# Tuning an Antibody Fv Against a DUF4224 Protein

The target is a DUF4224 domain-containing protein, and the binder is an antibody Fv with a heavy chain (HC) and a light chain (LC).

Target sequence: MTQYLSRNELCELTGTPRRARQISWLTEQGWPFVVTVQGQIRVARAYHDKRLGISEHGTGRATRADVPLNLDAA

Starting Fv: VH: EVQLVESGGDLVKPGGSLKLSCAASRFTFSYFTMSWVRQTPDKRLEWVATIFNSGITTYYPDSVKGRFTISRDNAKNTLYLQMSSLRSEDTAMYYCARGLYGALAYWGQGTSVTVSS VL: DVVMTQTPLSLPVSLGDQASISCRSSQSLLDDYGDNDLHWYLQKPGQSPKVLMYKASNRASGVSDRFSGSGSGTDFTLKISRVEAEDLGVYFCSQDQEMRYTFGAGTKLELK

Predicted starting complex, target first:
């Protein structure tokens, strides 16, 4: 995965596909972002995941190779 | 760990209506996009509806647009699917799912809907 | 809509084998950031689907490194380096271009 939210992920975060509204929402919520010279809105994935409490990747640092996949643990 | 529990599945006649619920817990529900996905008797998966975090923006495939309405109550941590004008081809196991990275990251156990005369 | 084609539909294996499952899309799944909007799921018998891979090659939390995903654009592969009994079930791919989701028909991984 790249280090920035995709177009769809940005729509989901801000609740809107409208670019001007996305920028307003990010600004109002104090969400760090930049806009490139090509007009691409960049929100860091690491910041997004931390702020929303997401830990959905396997951790490369933890090296969880031997942990069995348990889809019915609940 | 994320928990999603669907309910409200039933046997209904063609043309009938049914409202499904999904109770969400163990995560901040209001942060995440939610979807309904159904699994038909031939075991194929078909996306049914998506609703963004605030409950305003929704998306549907043409097969259910105008007949199904997704909604959410963020205060109750509950996702809904209102189904109307039901057809035999709507017979399926209906799952609610939490979105992440464009995937359906977590799925409930499902609730069964059968549309039969 | 984007059509997702999985091959094979059934994949008989022995435990310890390497397994390879293909997913092809009717249009490119590459986004403006260089990621592919392609995801993998496993549905074990009697269970609901669970996510395995995000964005073609990124394992979900708790997924063994025996699973690897590759490919870009329209042609994607999921590989299992050594099949274990807990890997048996139906594997699905999905795409989410323009907030419209479609799935492959599934590949059943089963013992010979």
């Amino acid at each position: 995965m790249t280090q920035y939210l995709s177009r769809n992920e940005l729509c989901e975060l801000t609740g809107t596909p409208r670019r001007a509204r996305q920028i307003s929402w990010l600004t109002e919520q104090g969400w760090p972002f930049v806009v490139t010279v090509q007009g691409q809105i960049r929100v860091a994935r690491a910041y997004h995941d931390k702020r929303l409490g997401i830990s959905e990747h396997g951790t490369g640092r933890a090296t969880r190779a031997d942990v069995p996949l348990n889809l019915d643990a609940a | 760990e994320v928990q999603l529990v669907e309910s409200g599945g039933d046997l209904v006649k063609p043309g009938g209506s049914l409202k499904l619920s999904c109770a969400a817990s163990r995560f901040t529900f209001s942060y995440f996009t939610m979807s309904w996905v159904r699994q038909t008797p031939d075991k194929r998966l078909e996306w049914v509806a998506t609703i963004f975090n605030s409950g305003i923006t929704t998306y549907y495939p043409d097969s259910v647009k105008g007949r199904f309405t997704i909604s959410r109550d963020n205060a109750k941590n509950t996702l809904y699917l209102q189904m109307s004008s039901l057809r035999s081809e709507d017979t399926a196991m209906y799952y609610c799912a939490r979105g992440l990275y464009g995937a359906l990251a977590y799925w409930g156990q499902g609730t069964s809907v059968t549309v039969s005369s | 809509d984007v059509v997702m084609t999985q091959t094979p539909l059934s994949l008989p294996v022995s435990l310890g084998d390497q397994a390879s499952i293909s997913c092809r899309s009717s249009q490119s799944l590459l986004d403006d950031y260089g990621d592919n909007d392609l995801h993998w799921y496993l549905q074990k018998p009697g269970q609901s689907p669970k996510v395995l891979m995000y964005k073609a090659s990124n394992r979900a939390s708790g997924v063994s490194d025996r699973f690897s995903g590759s490919g870009s654009g329209t042609d994607f592969t999921l590989k299992i380096s050594r099949v274990e009994a807990e890997d048996l079930g139906v594997y699905f791919c999905s795409q989410d271009q323009e907030m419209r989701y479609t799935f492959g028909a599934g590949t059943k991984l089963e013992l010979k």

The site includes the target's N-terminus, the helix from R7 to T14, the G15–P17 loop, a strand at Q40–R42, and a later stretch from R45 to E56. Residues without an HC or LC prefix belong to the target, and antibody numbering is sequential along each chain.

All structures and effects on binding here are computed predictions, not measurements. Each trial starts from the parent sequence, meaning the best design so far.

## Trial 1: HC F52L + HC L100F

Against the parent sequence, HC F52L + HC L100F is predicted to leave a poorer binder. In CDR-H2, HC F52 lies against C11, E12 and G15; leucine keeps these neighbors and adds T16. In CDR-H3, the new phenylalanine retains I54 but trades E56 for H57. The pose shifts, and HC Y106 and LC Y54 also lose interactions with E56. Weaker support for that glutamate may be the cost, though neither swap is isolated.

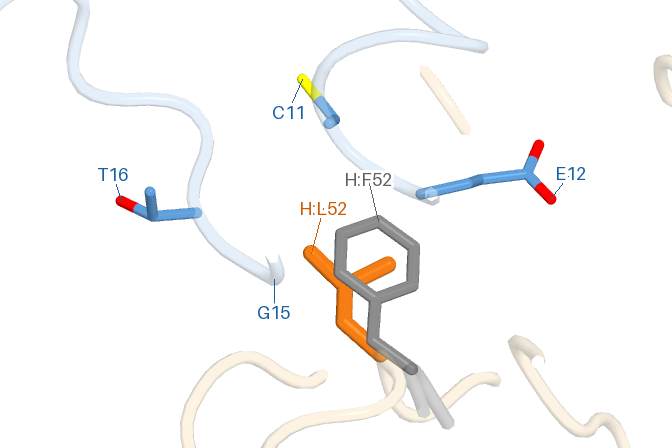
HC F52L beside target C11, E12, G15 and T16, with the old side chain gray, the new one orange and the target's residues blue. Dashes in these pictures mark polar contacts in a single prediction; the text goes by what most predictions agree on, which may be fewer bonds.

## Trial 2: HC Y101V + LC Y33W

The Fv carrying HC Y101V + LC Y33W is predicted to underperform the parent sequence badly. HC Y101, in CDR-H3, touches M1, R45 and H57 and hydrogen-bonds to D49. LC Y33, in CDR-L1, rests against the N-terminal segment and Q40. The variant has no reliable pose, so its contacts are unknown. Valine lacks tyrosine's reach and hydroxyl, while tryptophan needs more room; either could matter.

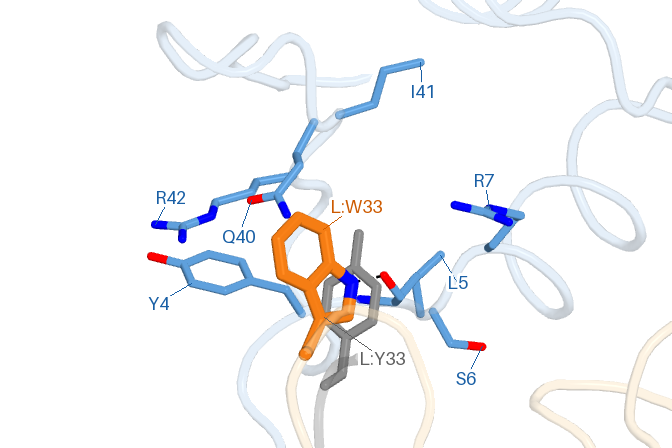
LC Y33W near target Y4–R7 and Q40–R42.

## Trial 3: HC N53D + LC A60Y

With HC N53D + LC A60Y installed, the binder is expected to prove far inferior. HC N53, in CDR-H2, hydrogen-bonds to the backbone of E12 and L13, which aspartate only grazes. Carbonyls at a helix end favor a donor, so replacing an amide with a carboxylate near acidic E12 is plausibly costly. In CDR-L2, LC Y60 makes fuller contact with E56 than alanine does, but LC Y54 stops packing there.

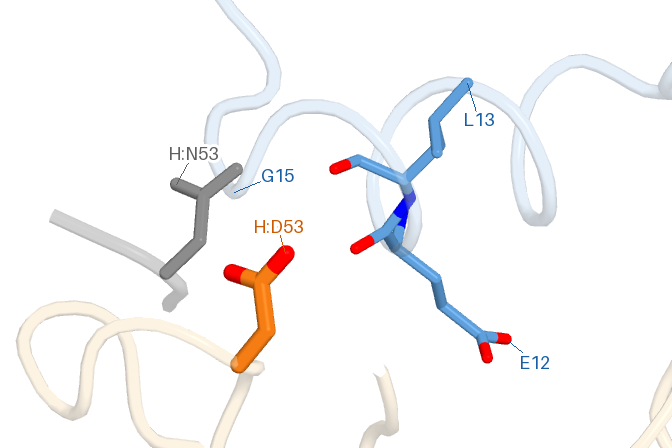
HC N53D beside target E12, L13 and G15.

## Trial 4: HC Y59L + HC Y101K

Assuming the binder acquires HC Y59L + HC Y101K, the modelled complex is much less stable. HC Y59, in CDR-H2, only brushes P17, and leucine makes no lasting contact. HC K101 keeps M1 and forms a salt bridge with E56, but gives up R45, D49 and H57. The pose moves, costing HC T33 and HC F52 interactions with E12. A flexible charge seems a poor substitute for the tyrosine ring.

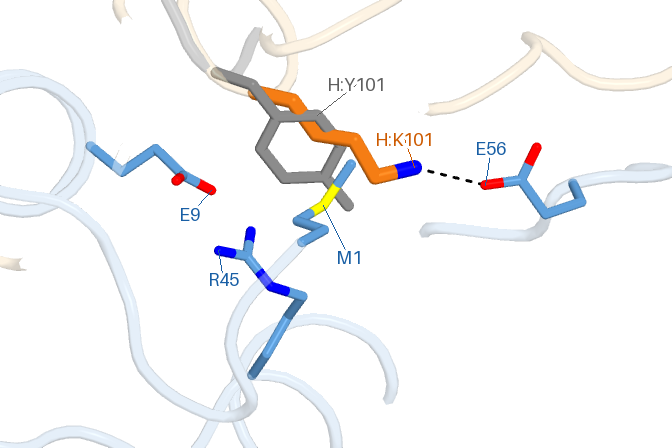
HC Y101K with target M1, E9, R45 and E56, the old binder superimposed on the new pose.

## Trial 5: HC L100A + LC D35E

HC L100A + LC D35E is predicted to leave a much poorer binder than the parent sequence. HC L100 covers I54 and E56, while LC D35, in CDR-L1, touches M1 and hydrogen-bonds to T2. No dependable pose emerges. Alanine may remove useful nonpolar surface, and the longer glutamate may overshoot T2.

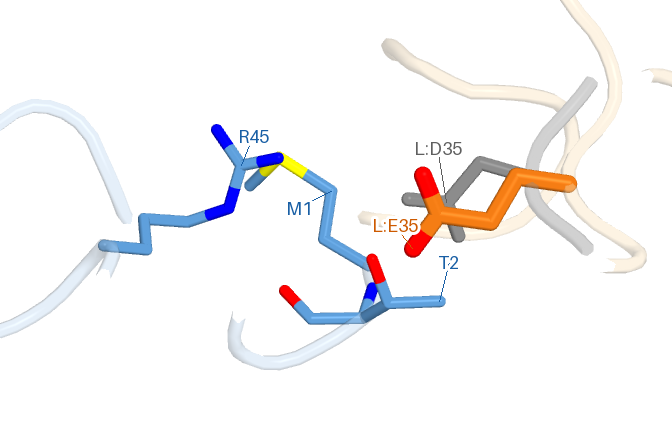
LC D35E near target M1, T2 and R45, the variant superimposed on the earlier design's pose.

## Trial 6: HC T57I + LC D37E

The variant with HC T57I + LC D37E outperforms the parent sequence in predicted binding. In CDR-H2, HC T57 hydrogen-bonds to the G15 backbone; isoleucine instead nestles against T16, as HC F52 now does too. LC D37, in CDR-L1, has no steady partner, but glutamate reaches S6 with a hydrogen bond. LC D32 also gains a salt bridge with R7. Both nonpolar cover and extra reach may contribute, and both swaps enter the parent sequence.

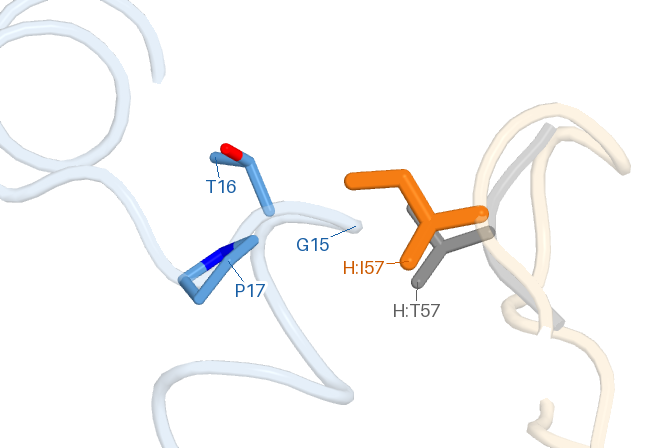
HC T57I beside target G15, T16 and P17.

## Trial 7: HC F52E + LC Y54L

Once HC F52E + LC Y54L is installed, the Fv is predicted to be a far inferior binder, and it cannot be placed with confidence. Glutamate would put a negative charge beside E12, where the HC F52 ring sits. Leucine cannot make the hydrogen bond that framework residue LC Y54 offers E56. Either change could explain the decline.

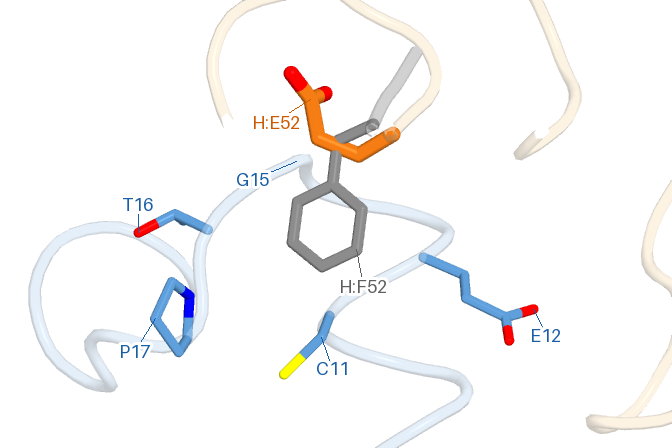
HC F52E near target C11, E12 and G15–P17.

## Trial 8: HC G99S + LC D96N

If the binder takes on HC G99S + LC D96N, the complex is expected to be more stable. In CDR-H3, serine lightly touches E12, where glycine has no regular contact. In CDR-L3, LC N96 keeps the backbone hydrogen bond to N8 but loses the one from the aspartate side chain. These contacts do not explain the gain, although shedding negative charge near E9 and E12 might. Both swaps are carried forward.

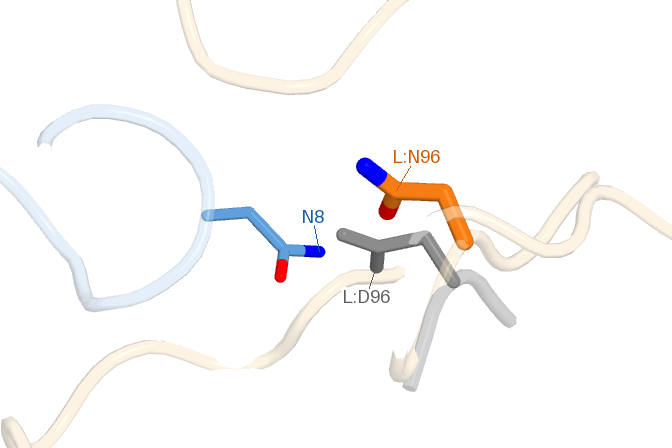
LC D96N beside target N8.

## Trial 9: HC Y31N + HC F52E

Relative to the parent sequence, HC Y31N + HC F52E is predicted to give a much weaker binder. In CDR-H1, asparagine touches L52 just as tyrosine does. HC E52, however, keeps only G15, losing C11, E12 and T16. The pose shifts, and HC N53 loses its bond to the E12 backbone. Repulsion from E12 would fit both this result and trial 7.

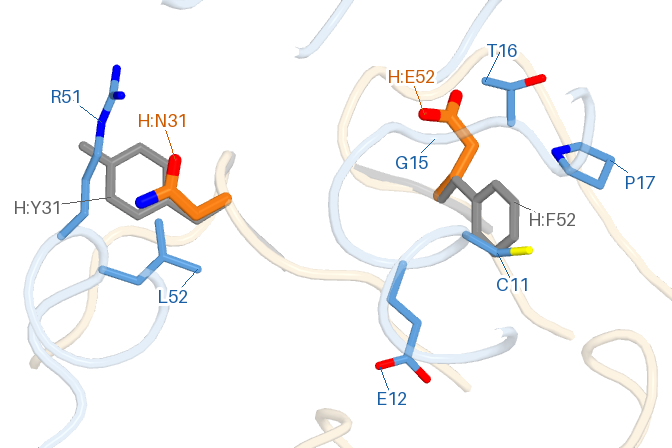
HC F52E and HC Y31N with target C11, E12, G15–P17, R51 and L52.

## Trial 10: HC Y59S + LC Y33K

A binder bearing HC Y59S + LC Y33K roughly matches the parent sequence in predicted binding. Serine gives up only the faint touch on P17. LC Y33 by now lies against S6, R7 and Q40 and hydrogen-bonds to the I41 backbone. Lysine keeps Q40 and I41, replacing the others with Y4 and a bond to the L5 backbone. Neither ring appears essential, and the parent sequence stays.

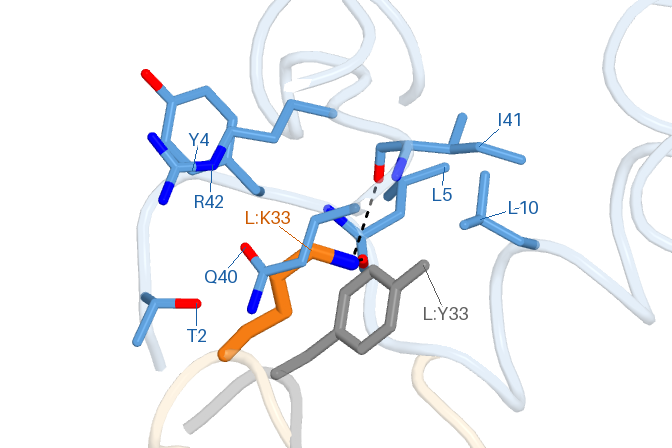
LC Y33K among target T2, Y4, L5, L10 and Q40–R42.

## Trial 11: HC Y31P + LC N58G

With HC Y31P + LC N58G in place, the Fv is expected to be about equivalent. Proline preserves the contact with L52, suggesting that the tyrosine ring is dispensable. Glycine, in CDR-L2, loses the packing and hydrogen bond that LC N58 makes with M1. A new bond from LC D31 to the R7 backbone may compensate. Neither swap is kept.

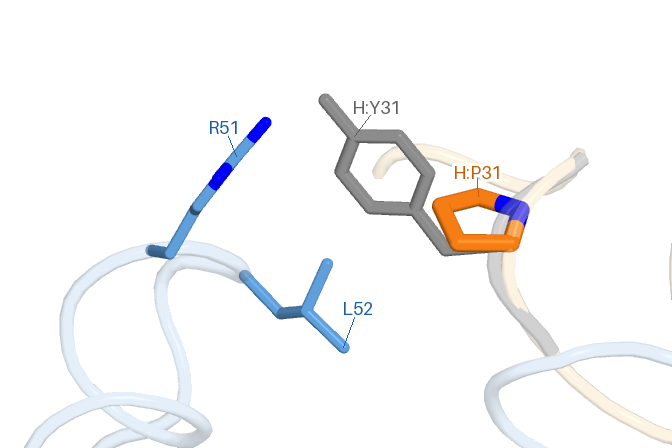
HC Y31P beside target R51 and L52.

## Trial 12: HC F52L + HC G102N

Should the binder acquire HC F52L + HC G102N, the computed complex is far less stable, with no trustworthy pose. Leucine again removes the flat ring over C11, E12, G15 and T16. HC G102 only skims E9, and adding a side chain could crowd the interface or strain CDR-H3. Their separate effects remain unknown.

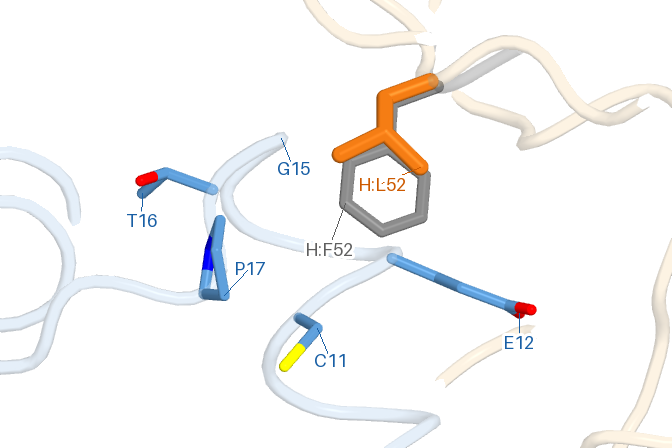
HC F52L near target C11, E12 and G15–P17, the variant superimposed on the earlier design's pose.

## Trial 13: HC N53G + HC I57T

Against the parent sequence, HC N53G + HC I57T is predicted to yield a poorer binder. Glycine forfeits the hydrogen bonds to the E12 and L13 backbone. Threonine restores the original bond to G15, but both it and HC F52 lose T16. The result agrees with trials 3 and 6, suggesting value in the amide, the isoleucine or both.

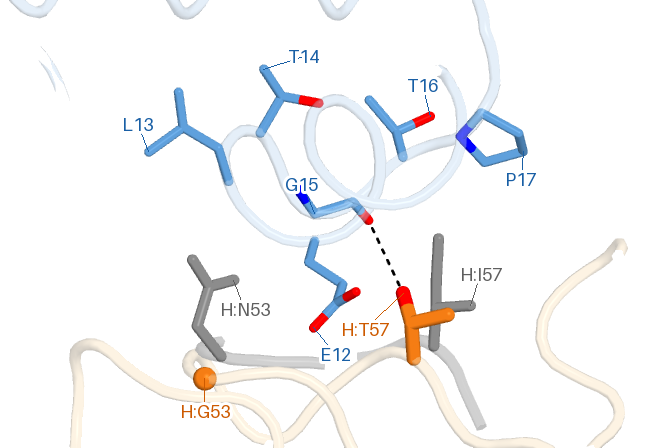
HC I57T and HC N53G along target E12–P17.

## Trial 14: LC Y33A + LC S61R

The Fv carrying LC Y33A + LC S61R is predicted to bind about as well as the parent sequence. Alanine abandons the tyrosine's contacts and hydrogen-bonds to T2 through its own backbone. In CDR-L2, LC R61 keeps serine's backbone bond to E56 and adds a bond to S55. Gains may offset losses, but LC Y33 again looks replaceable. The parent sequence is unchanged.

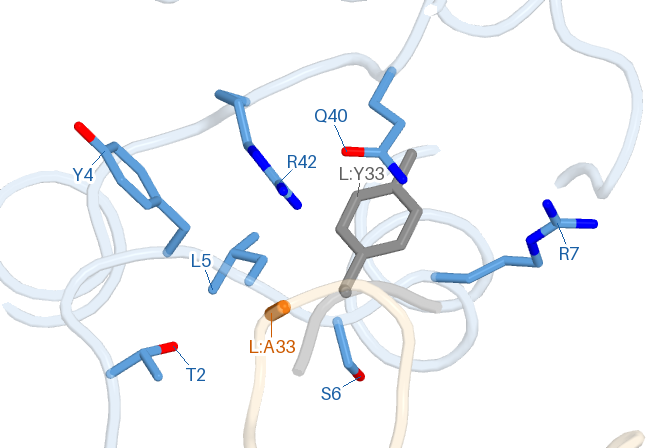
LC Y33A near target T2, Y4–R7, Q40 and R42.

## Trial 15: HC S54N + LC N58S

With HC S54N + LC N58S installed, the binder is expected to prove superior. In CDR-H2, HC N54 grazes T14 and G15, where serine has no steady contact. LC S58 retains asparagine's packing and hydrogen bond with M1. Elsewhere, HC I57 extends to P17, LC D31 bonds to the R7 backbone, and LC K55 no longer sits close to like-charged R45. These indirect adjustments may explain the gain. Both swaps are kept.

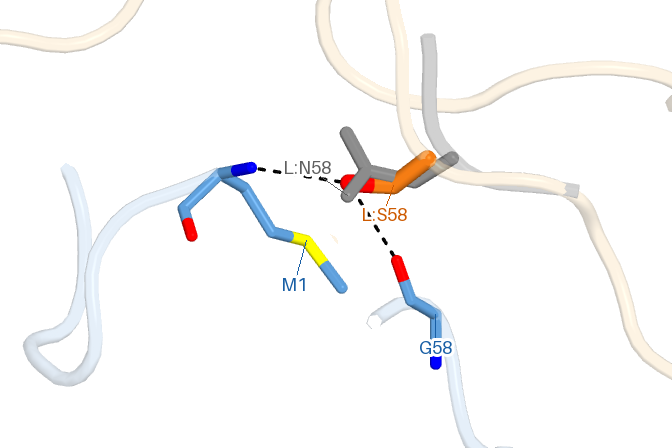
LC N58S with target M1 and G58.

## The resulting design

The best design overall combines HC S54N + HC T57I + HC G99S + LC D37E + LC N58S + LC D96N. It is predicted to bind far better than the starting Fv, with a confidently modelled interface.

Final Fv: VH: EVQLVESGGDLVKPGGSLKLSCAASRFTFSYFTMSWVRQTPDKRLEWVATIFNNGIITYYPDSVKGRFTISRDNAKNTLYLQMSSLRSEDTAMYYCARSLYGALAYWGQGTSVTVSS VL: DVVMTQTPLSLPVSLGDQASISCRSSQSLLDDYGDNELHWYLQKPGQSPKVLMYKASSRASGVSDRFSGSGSGTDFTLKISRVEAEDLGVYFCSQNQEMRYTFGAGTKLELK

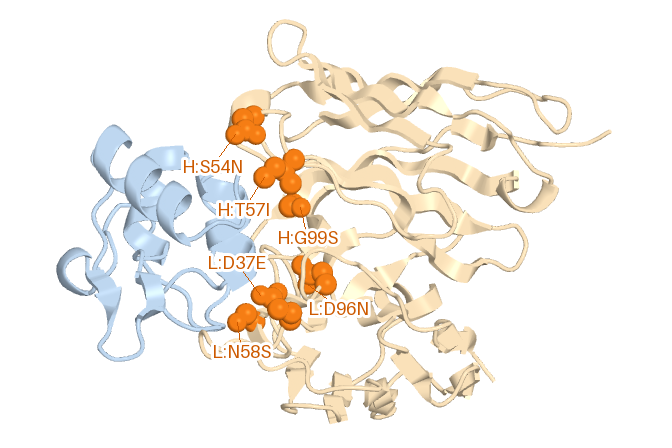
The whole final complex, with the target pale blue, the binder pale orange and side chains that differ from the start as orange spheres.

## What this target wants

Because the swaps come in pairs, preferences at single positions are inferences. Around the helix end and the G15–P17 loop, the predictions favor an aromatic ring at HC F52, an amide donor at HC N53 and a branched nonpolar side chain at HC I57. Toward the target's other end, they favor leucine at HC L100 against I54, and tyrosines at HC Y101 and LC Y54 to hydrogen-bond with D49 and E56.

Along the N-terminal region, the favored partners are polar: LC D35 for T2, LC E37 for S6, LC D32 for R7, neutral LC N96 by N8, and LC K55 for E9. HC Y31, HC Y59 and LC Y33 appear more forgiving, although tryptophan at the last is suspect.

The predictions argue against placing acids near E12 through HC F52 or HC N53, replacing HC F52 with leucine, removing the HC Y101 ring, resizing HC L100 and, more tentatively, enlarging HC G102.